# Changes to a minibinder against a helix-turn-helix protein from Paraliobacillus ryukyuensis

Target sequence: MKLDLANIPHLLKHTRKRKKLTQEHMAEIMHLPQSTISKIENGLMELGSKSFFKWMRKTDSQDILVALSLNIDPTVATDLISNLANSGLLGIILGGLL

Starting binder: DDEDDVEFYYSVLKRLLIIVERSEDIEVLKNALNFIKSLEKEFKKDSKNHPKKEVKKTLKALKKIKKKIKKKLKEEENQ

A model of the two together, with the target as the first chain:
Amino acid sequence: MKLDLANIPHLLKHTRKRKKLTQEHMAEIMHLPQSTISKIENGLMELGSKSFFKWMRKTDSQDILVALSLNIDPTVATDLISNLANSGLLGIILGGLL
Amino acid sequence: DDEDDVEFYYSVLKRLLIIVERSEDIEVLKNALNFIKSLEKEFKKDSKNHPKKEVKKTLKALKKIKKKIKKKLKEEENQ
């Protein structure tokens, strides 16, 4: 999947929908009015950086957050992470640094 | 926010480290350096409600990974 970085509202909607959350449930999670969630997802209002972090956390979108922050294709980022986790090299890399 | 922030930061750091270890792209490494600086700044804002021991440990992990990114960026710029 090749995500357009200029289409952040569509990306946010995608992350909510894949978690099967309604806009009302997302509003409760974010402590925002439902109308605000709708405006954000339609590009009529911007989500601040701290709220963006929370959105990514609550939708389990850490891969997407990292991919966007590094300006790389989320599919490429996900494939890299999955290959290392499956190969057993992840423990060696993390043990050496953490 | 809440206690979940520490676990989230470690989850993000693990993913960042994997990509940095595999990347030879200077622009990706520059973006990673900027991102980890932003993570550190956001974590310091969030950390006031966390136990001091967890805050110290998380900041140490952030600084270690930041040093790793700087080192790798230098190495790739010299090739």

All structures were computed, and every binding outcome is a prediction drawn from them rather than a measurement.

## Binder position 8 and its surroundings

Introducing F8W, S11L, D46W and K64W into the starting binder was predicted to lower binding. In helix 1, W8 kept most of the contacts of F8 but exchanged target F53 for M56 and D60, while L11 lay against target Q62 as serine had. In helix 3, K64 had touched target L97 and hydrogen-bonded to its backbone, whereas W64 only grazed G96. Binder L17 also lost L97, and W46 found no stable partner. Loosening around L97 may have contributed, and the starting design remained the incumbent.

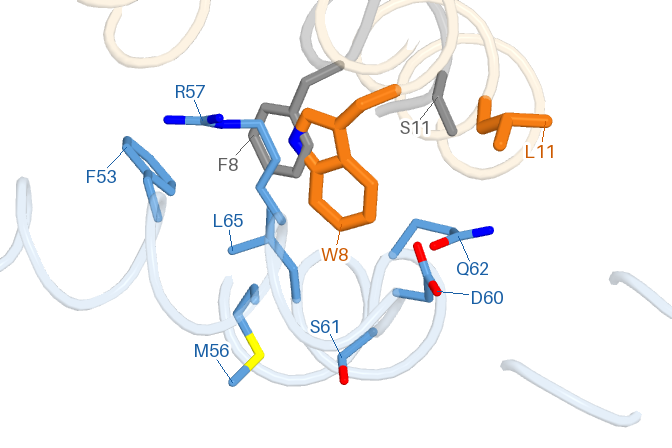
F8W and S11L are shown near target F53, R57, Q62 and L65, with old side chains in gray, new ones in orange and target residues in blue. The close-ups each come from a single predicted structure, whose polar contacts are dashed; the text follows the consensus of the predictions, so the two can differ.

Binding was next examined for the F8N, K14A, R15A and F35L mutant, and the predicted result was a large loss relative to the incumbent. No reliable complex was obtained. The changes shortened side chains that had covered target F53 and L65 (F8), L94 (K14), Q62 and I81 (R15), and V66 and L70 (F35). Their combined nonpolar surface may have been too much to give up.

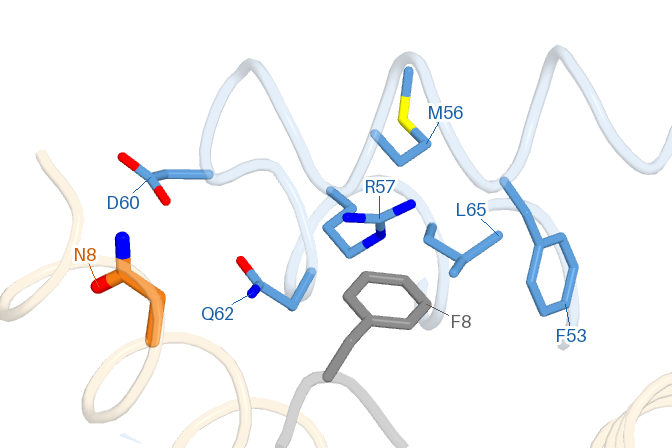
F8N is shown near target F53, R57, Q62 and L65, with the mutant superimposed on the earlier pose.

The D2P, E7K, F8S and K63S mutant was predicted to bind about as strongly as the incumbent and was not retained. S8 lost target Q62 and L65 but stayed against F53 and hydrogen-bonded to R57. Its neighbors appeared to compensate: K7 reached R57, binder V12 gained F53 and L65, and binder D4 took over the R57 salt bridge from D5. Positions 2 and 63 made no lasting contact before or after.

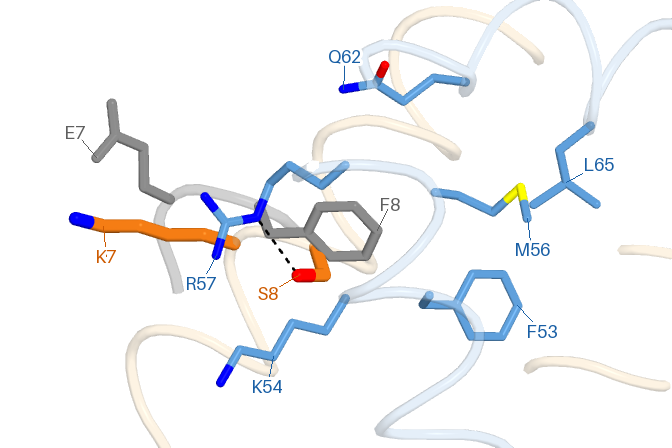
F8S and E7K are shown near target F53, R57, Q62 and L65.

Introducing F8Q, D46N and A61I was predicted to weaken binding. Q8 held none of the ring's contacts, and the binder shifted. N46 hydrogen-bonded to target N86 and I61 met L94 and L98, but binder K14, R15 and L16 lost target L94, I81 and L70, respectively. The new contacts apparently did not make up for the old ones.

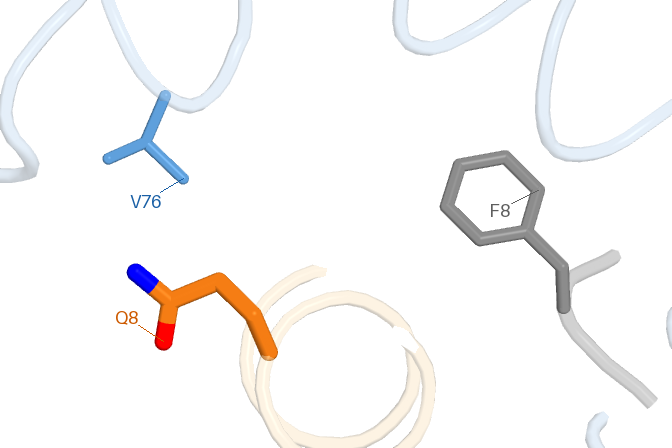
F8Q is shown with target V76, with the old binder superimposed on the new pose.

## Nonpolar contacts of helices 1 and 2

For the R15A, V28I, N31K and F35L mutant, the computed result was a gain in binding over the incumbent. A15 gave up the arginine's contact with target Q62 and only brushed V66, L80 and I81. In helix 2, I28 barely reached target L70, K31 lay against it without the asparagine's backbone hydrogen bond, and L35 kept L65 and S69 while releasing V66 and L70. Elsewhere, binder Y9 gained R57 and I18 moved onto L80. Smaller side chains at 15 and 35 may have let the helices settle differently, although the contacts did not clearly explain the gain. This mutant became the incumbent.

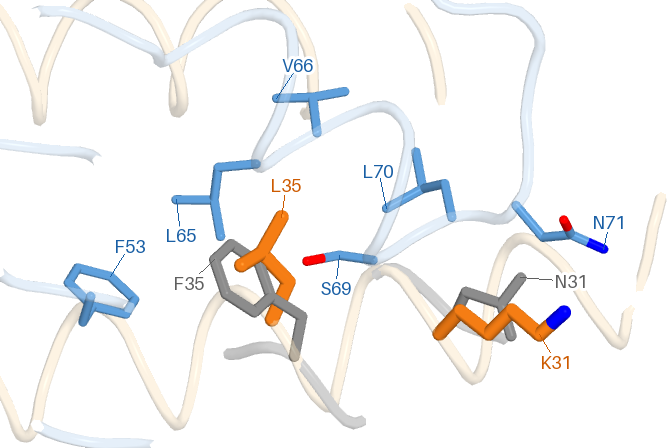
F35L and N31K are shown near target L65, V66, S69 and L70.

The F8A, I18L, I28L and E42W mutant was predicted to bind far less strongly than the incumbent, and it had no dependable pose. A8 removed a ring that had touched target F53, M56, R57, Q62 and L65, while W42 put a bulky group where glutamate had met F53. The leucines reshaped contacts with target L80 and L70. No single change could be held responsible.

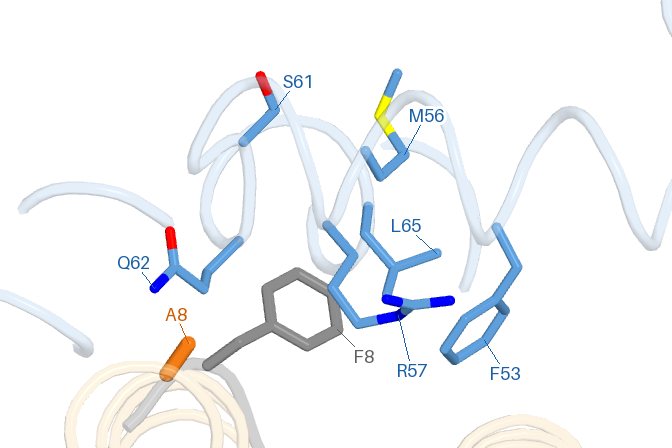
F8A is shown near target F53, M56, R57 and L65, with the mutant superimposed on the earlier pose.

Introducing F8Q, D46N and K68M was predicted to lower binding sharply. The binder adopted a different pose, in which Q8 hydrogen-bonded to target R57 but left the rest of the ring's site. Binder D46 had formed a salt bridge with R57 in the incumbent, and the neutral N46 bonded to target N86 instead. Position 68 remained out of contact. Both mutants pairing F8Q with D46N had thus moved, suggesting that one or both original residues helped to position the binder.

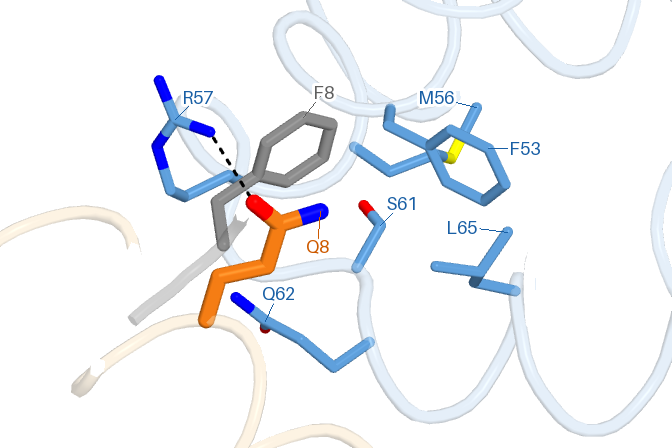
F8Q is shown near target F53, M56, R57, Q62 and L65.

With F8E and I18V, the predicted result was a large loss of binding, and no credible pose emerged. Glutamate might have paired with target R57, but it also brought a charge to the nonpolar F53, M56 and L65, where shedding water would be costly. V18 shortened the side chain that had rested on target L80.

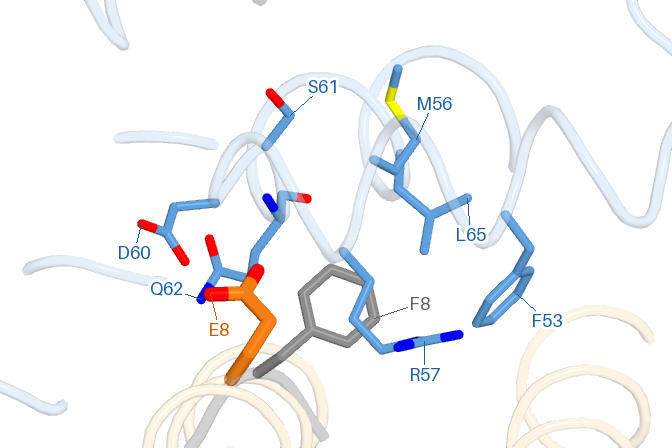
F8E is shown near target F53, M56, R57 and L65, with the mutant superimposed on the earlier pose.

## Around target F53, R57 and Q62

The S11T and E42D mutant was predicted to bind more strongly than the incumbent. T11 kept target Q62 and also reached I81, plausibly through its extra methyl group. D42 stayed against F53 and formed a salt bridge with R57 that the longer glutamate had not made. Binder Y9 gained a hydrogen bond to R57, and D5 a salt bridge with target K58. These two conservative changes, whose effects were not separated, were carried forward in the new incumbent.

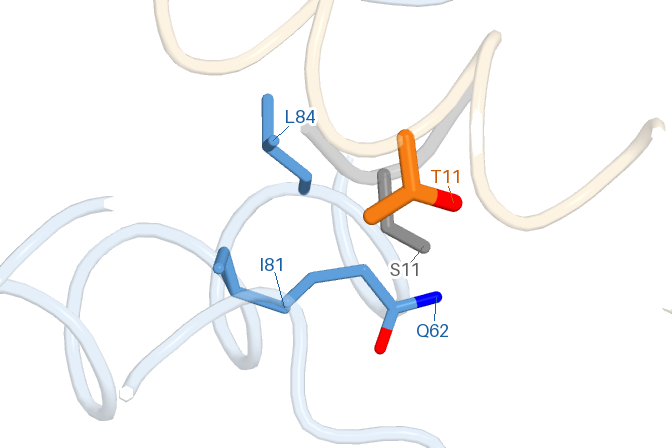
S11T is shown near target Q62, I81 and L84.

Introducing L39R and D46N was predicted to lower binding greatly, leaving the complex without a reliable structure. R39 replaced a leucine on target F53 with a positive charge, and N46 removed an acid that had paired with R57. Both changes made helix 2 more positive, which probably suited this basic and aromatic patch poorly.

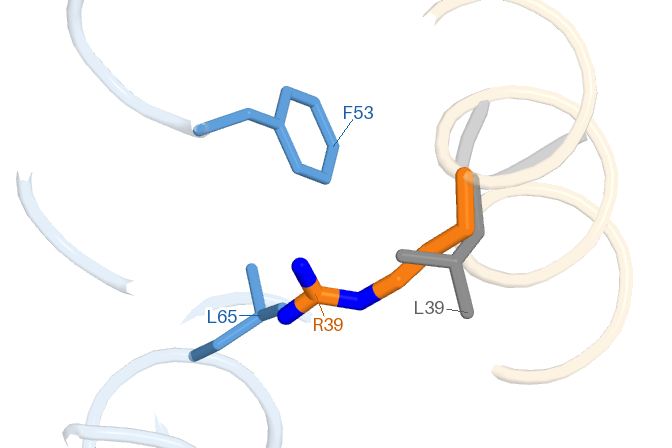
L39R is shown near target F53 and L65, with the mutant superimposed on the earlier pose.

Binding was examined for the F8I, L39A, D42L and D46E mutant, and the computed result was a large loss. No pose could be trusted. I8 replaced the flat ring against target M56 and L65 with a branched chain, A39 withdrew bulk from F53, and L42 could not form a salt bridge with R57. E46 kept its charge but altered its reach, so the whole patch was disturbed at once.

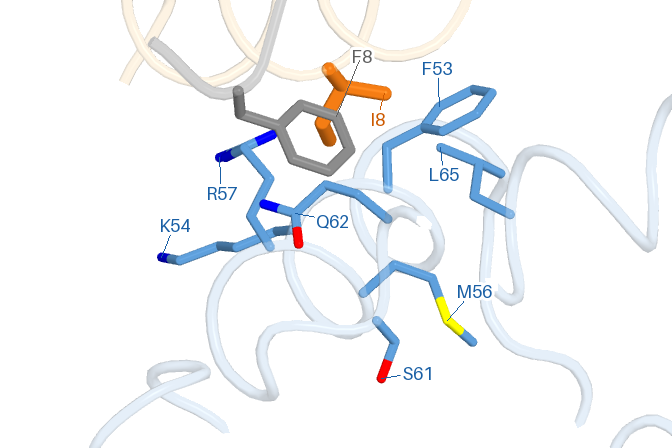
F8I is shown near target F53, M56, R57, Q62 and L65.

## Binder position 14 and helix 2

The K14R and K64R mutant was predicted to bind as strongly as the incumbent and was not adopted. R14 kept target L84 and L90 and exchanged L94 for I93, while R64 lay against L97 as lysine had. These partners were all nonpolar, so exchanging one long basic side chain for another presumably offered little.

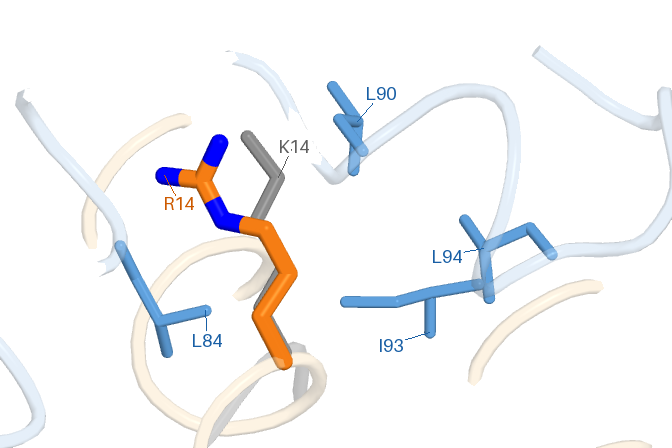
K14R is shown near target L84, L90, I93 and L94.

Introducing I28F, S38M, D42W and A61Y was predicted to weaken binding severely, and no convincing complex formed. Every change added bulk. F28 and Y61 replaced residues that had only grazed target L70 and L98, while M38 and W42 enlarged small residues already against F53. Crowding there, or removal of the salt bridge between binder D42 and target R57, could have caused the loss.

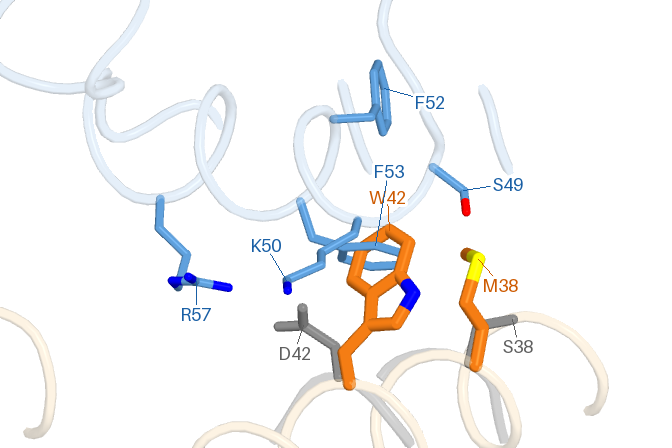
D42W and S38M are shown near target K50, F53 and R57, with the mutant superimposed on the earlier pose.

For V12M and K14E, the modelled result was a large loss of binding, with no reliable pose. M12 lengthened a compact residue lying against target Q62. E14 placed a carboxylate where lysine had met target L84, L90 and L94, and its shorter chain may have been less able to carry the charge clear of these leucines.

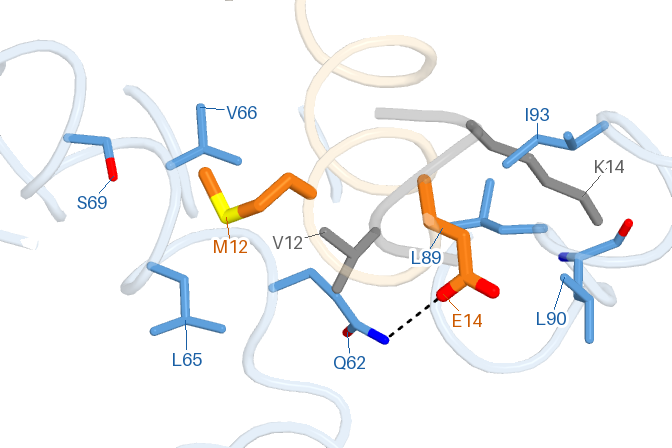
K14E and V12M are shown near target Q62, L65, L90 and I93.

The K14A, S38A and K45D mutant was predicted to bind more strongly than the incumbent, which it replaced. A14 touched target L84 and I93, giving up L90 and L94, and binder A15 now rested on L80. A38 kept F53 without serine's hydroxyl. K45 had made no stable contact, whereas D45 lightly touched target K50 with a complementary charge. Small nonpolar residues and an added acid seemed to suit these surfaces. K14A, R15A and F35L were now all in the incumbent, which pointed to F8N as the likely liability in the second mutant, although the backgrounds differed.

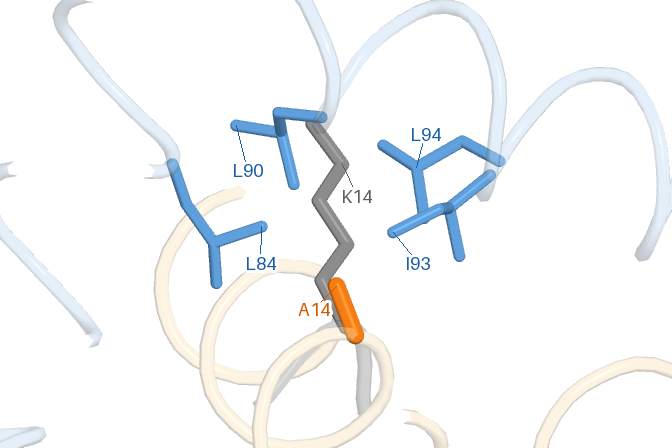
K14A is shown near target L84, L90, I93 and L94.

## The amino-terminal part of helix 1

Introducing D5Q, V12H and A61L was predicted to lower binding greatly, and the binder could not be placed with confidence. Q5 lacked the charge behind the salt bridges to target R57 and K58. H12, like M12 earlier, enlarged the residue against target Q62, suggesting limited room there. L61 added bulk near target L98, with an effect that could not be separated from the others.

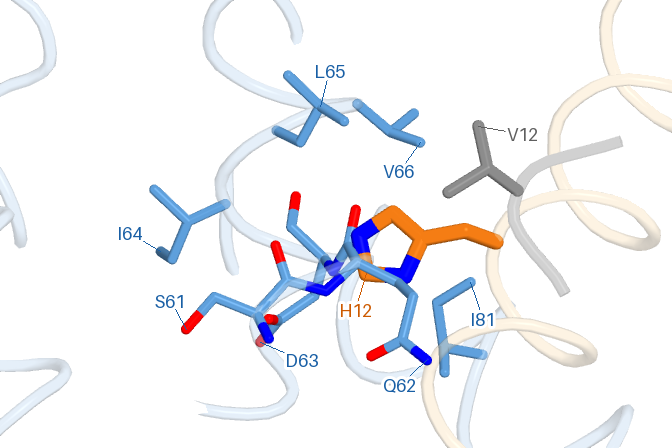
V12H is shown near target Q62, L65 and V66, with the mutant superimposed on the earlier pose.

With D5E, F8W and A32E, the predicted result was parity in binding, and the incumbent was kept. W8 preserved the contacts of F8 and added a hydrogen bond to the backbone of target M56. E5 kept the salt bridge to K58 but lost R57. E32 settled against target L70 as binder L16 and I28 left it, so gains and losses appeared to cancel. Tryptophan at position 8 was thus tolerated here, hinting that other changes had contributed to the first mutant's loss.

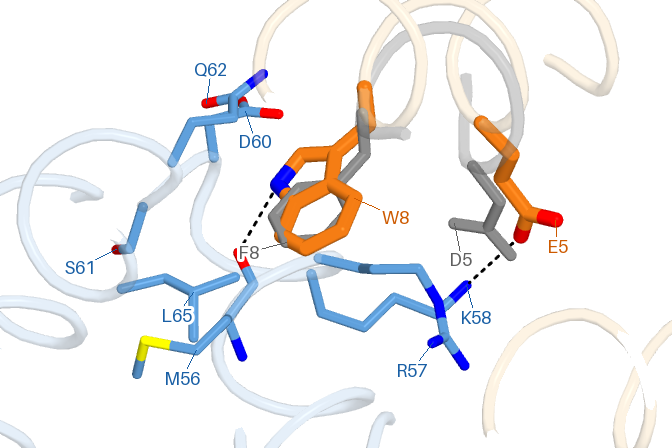
F8W and D5E are shown near target M56, R57, K58 and L65.

The E7S and F8T mutant was predicted to bind less strongly than the incumbent. S7 lost the glutamate's slight contact with target Q62, and T8 kept only Q62, leaving M56, R57 and L65. Binder D5 also lost its salt bridge to K58. Although binder L35 gained target L70, the vacated site showed none of the compensation seen with F8S and E7K.

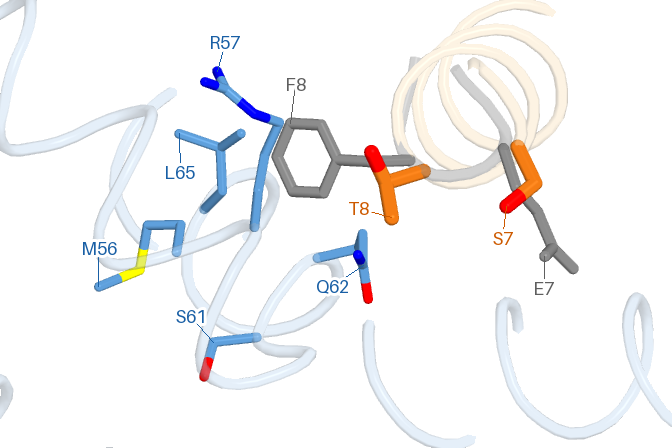
F8T and E7S are shown near target M56, R57, Q62 and L65.

## The whole interface

The best design overall carried S11T, K14A, R15A, V28I, N31K, F35L, S38A, E42D and K45D. It was predicted to bind far better than the starting design, with a confidently modelled interface.

Final binder: DDEDDVEFYYTVLAALLIIVERSEDIEILKKALNLIKALEKDFKDDSKNHPKKEVKKTLKALKKIKKKIKKKLKEEENQ

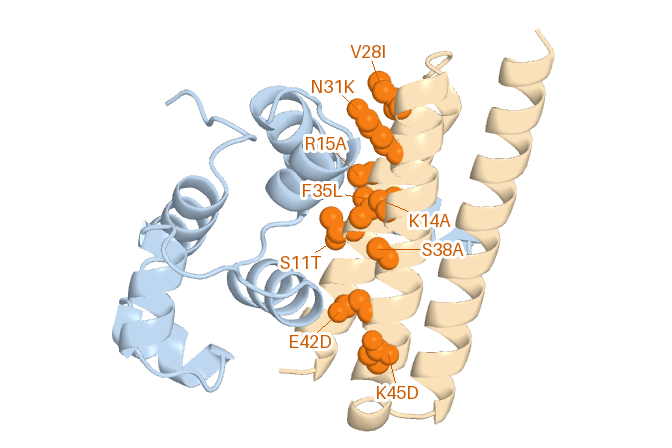
The whole complex is shown with the target in pale blue, the binder in pale orange and side chains that differed from the start as orange spheres.

The predictions favored an aromatic residue at binder position 8, against target M56, R57, Q62 and L65. Every nonaromatic replacement accompanied a loss except serine, whose neighbors appeared to fill in. Target R57 and K58 were best served by acids, with D5 bridging both and D42 bridging R57, supported by a hydrogen bond from Y9. Target F53 suited the compact set of A38, L39 and D42.

Along the rest of helix 1, the predictions favored small residues at 11, 12, 14 and 15, facing target Q62, L80, I81, L84 and I93. Larger aliphatic residues at 16, 18, 19, 28 and 35 lay against target L65, L70, L80 and L84, and binder K64 and I65 met L97.

Because changes were always combined, the warnings remained inferences. The predictions disfavored added bulk at binder positions 12, 38 and 42, a positive charge at 39, an acid at 8 or 14, and removal of the acids at 5, 42 and 46.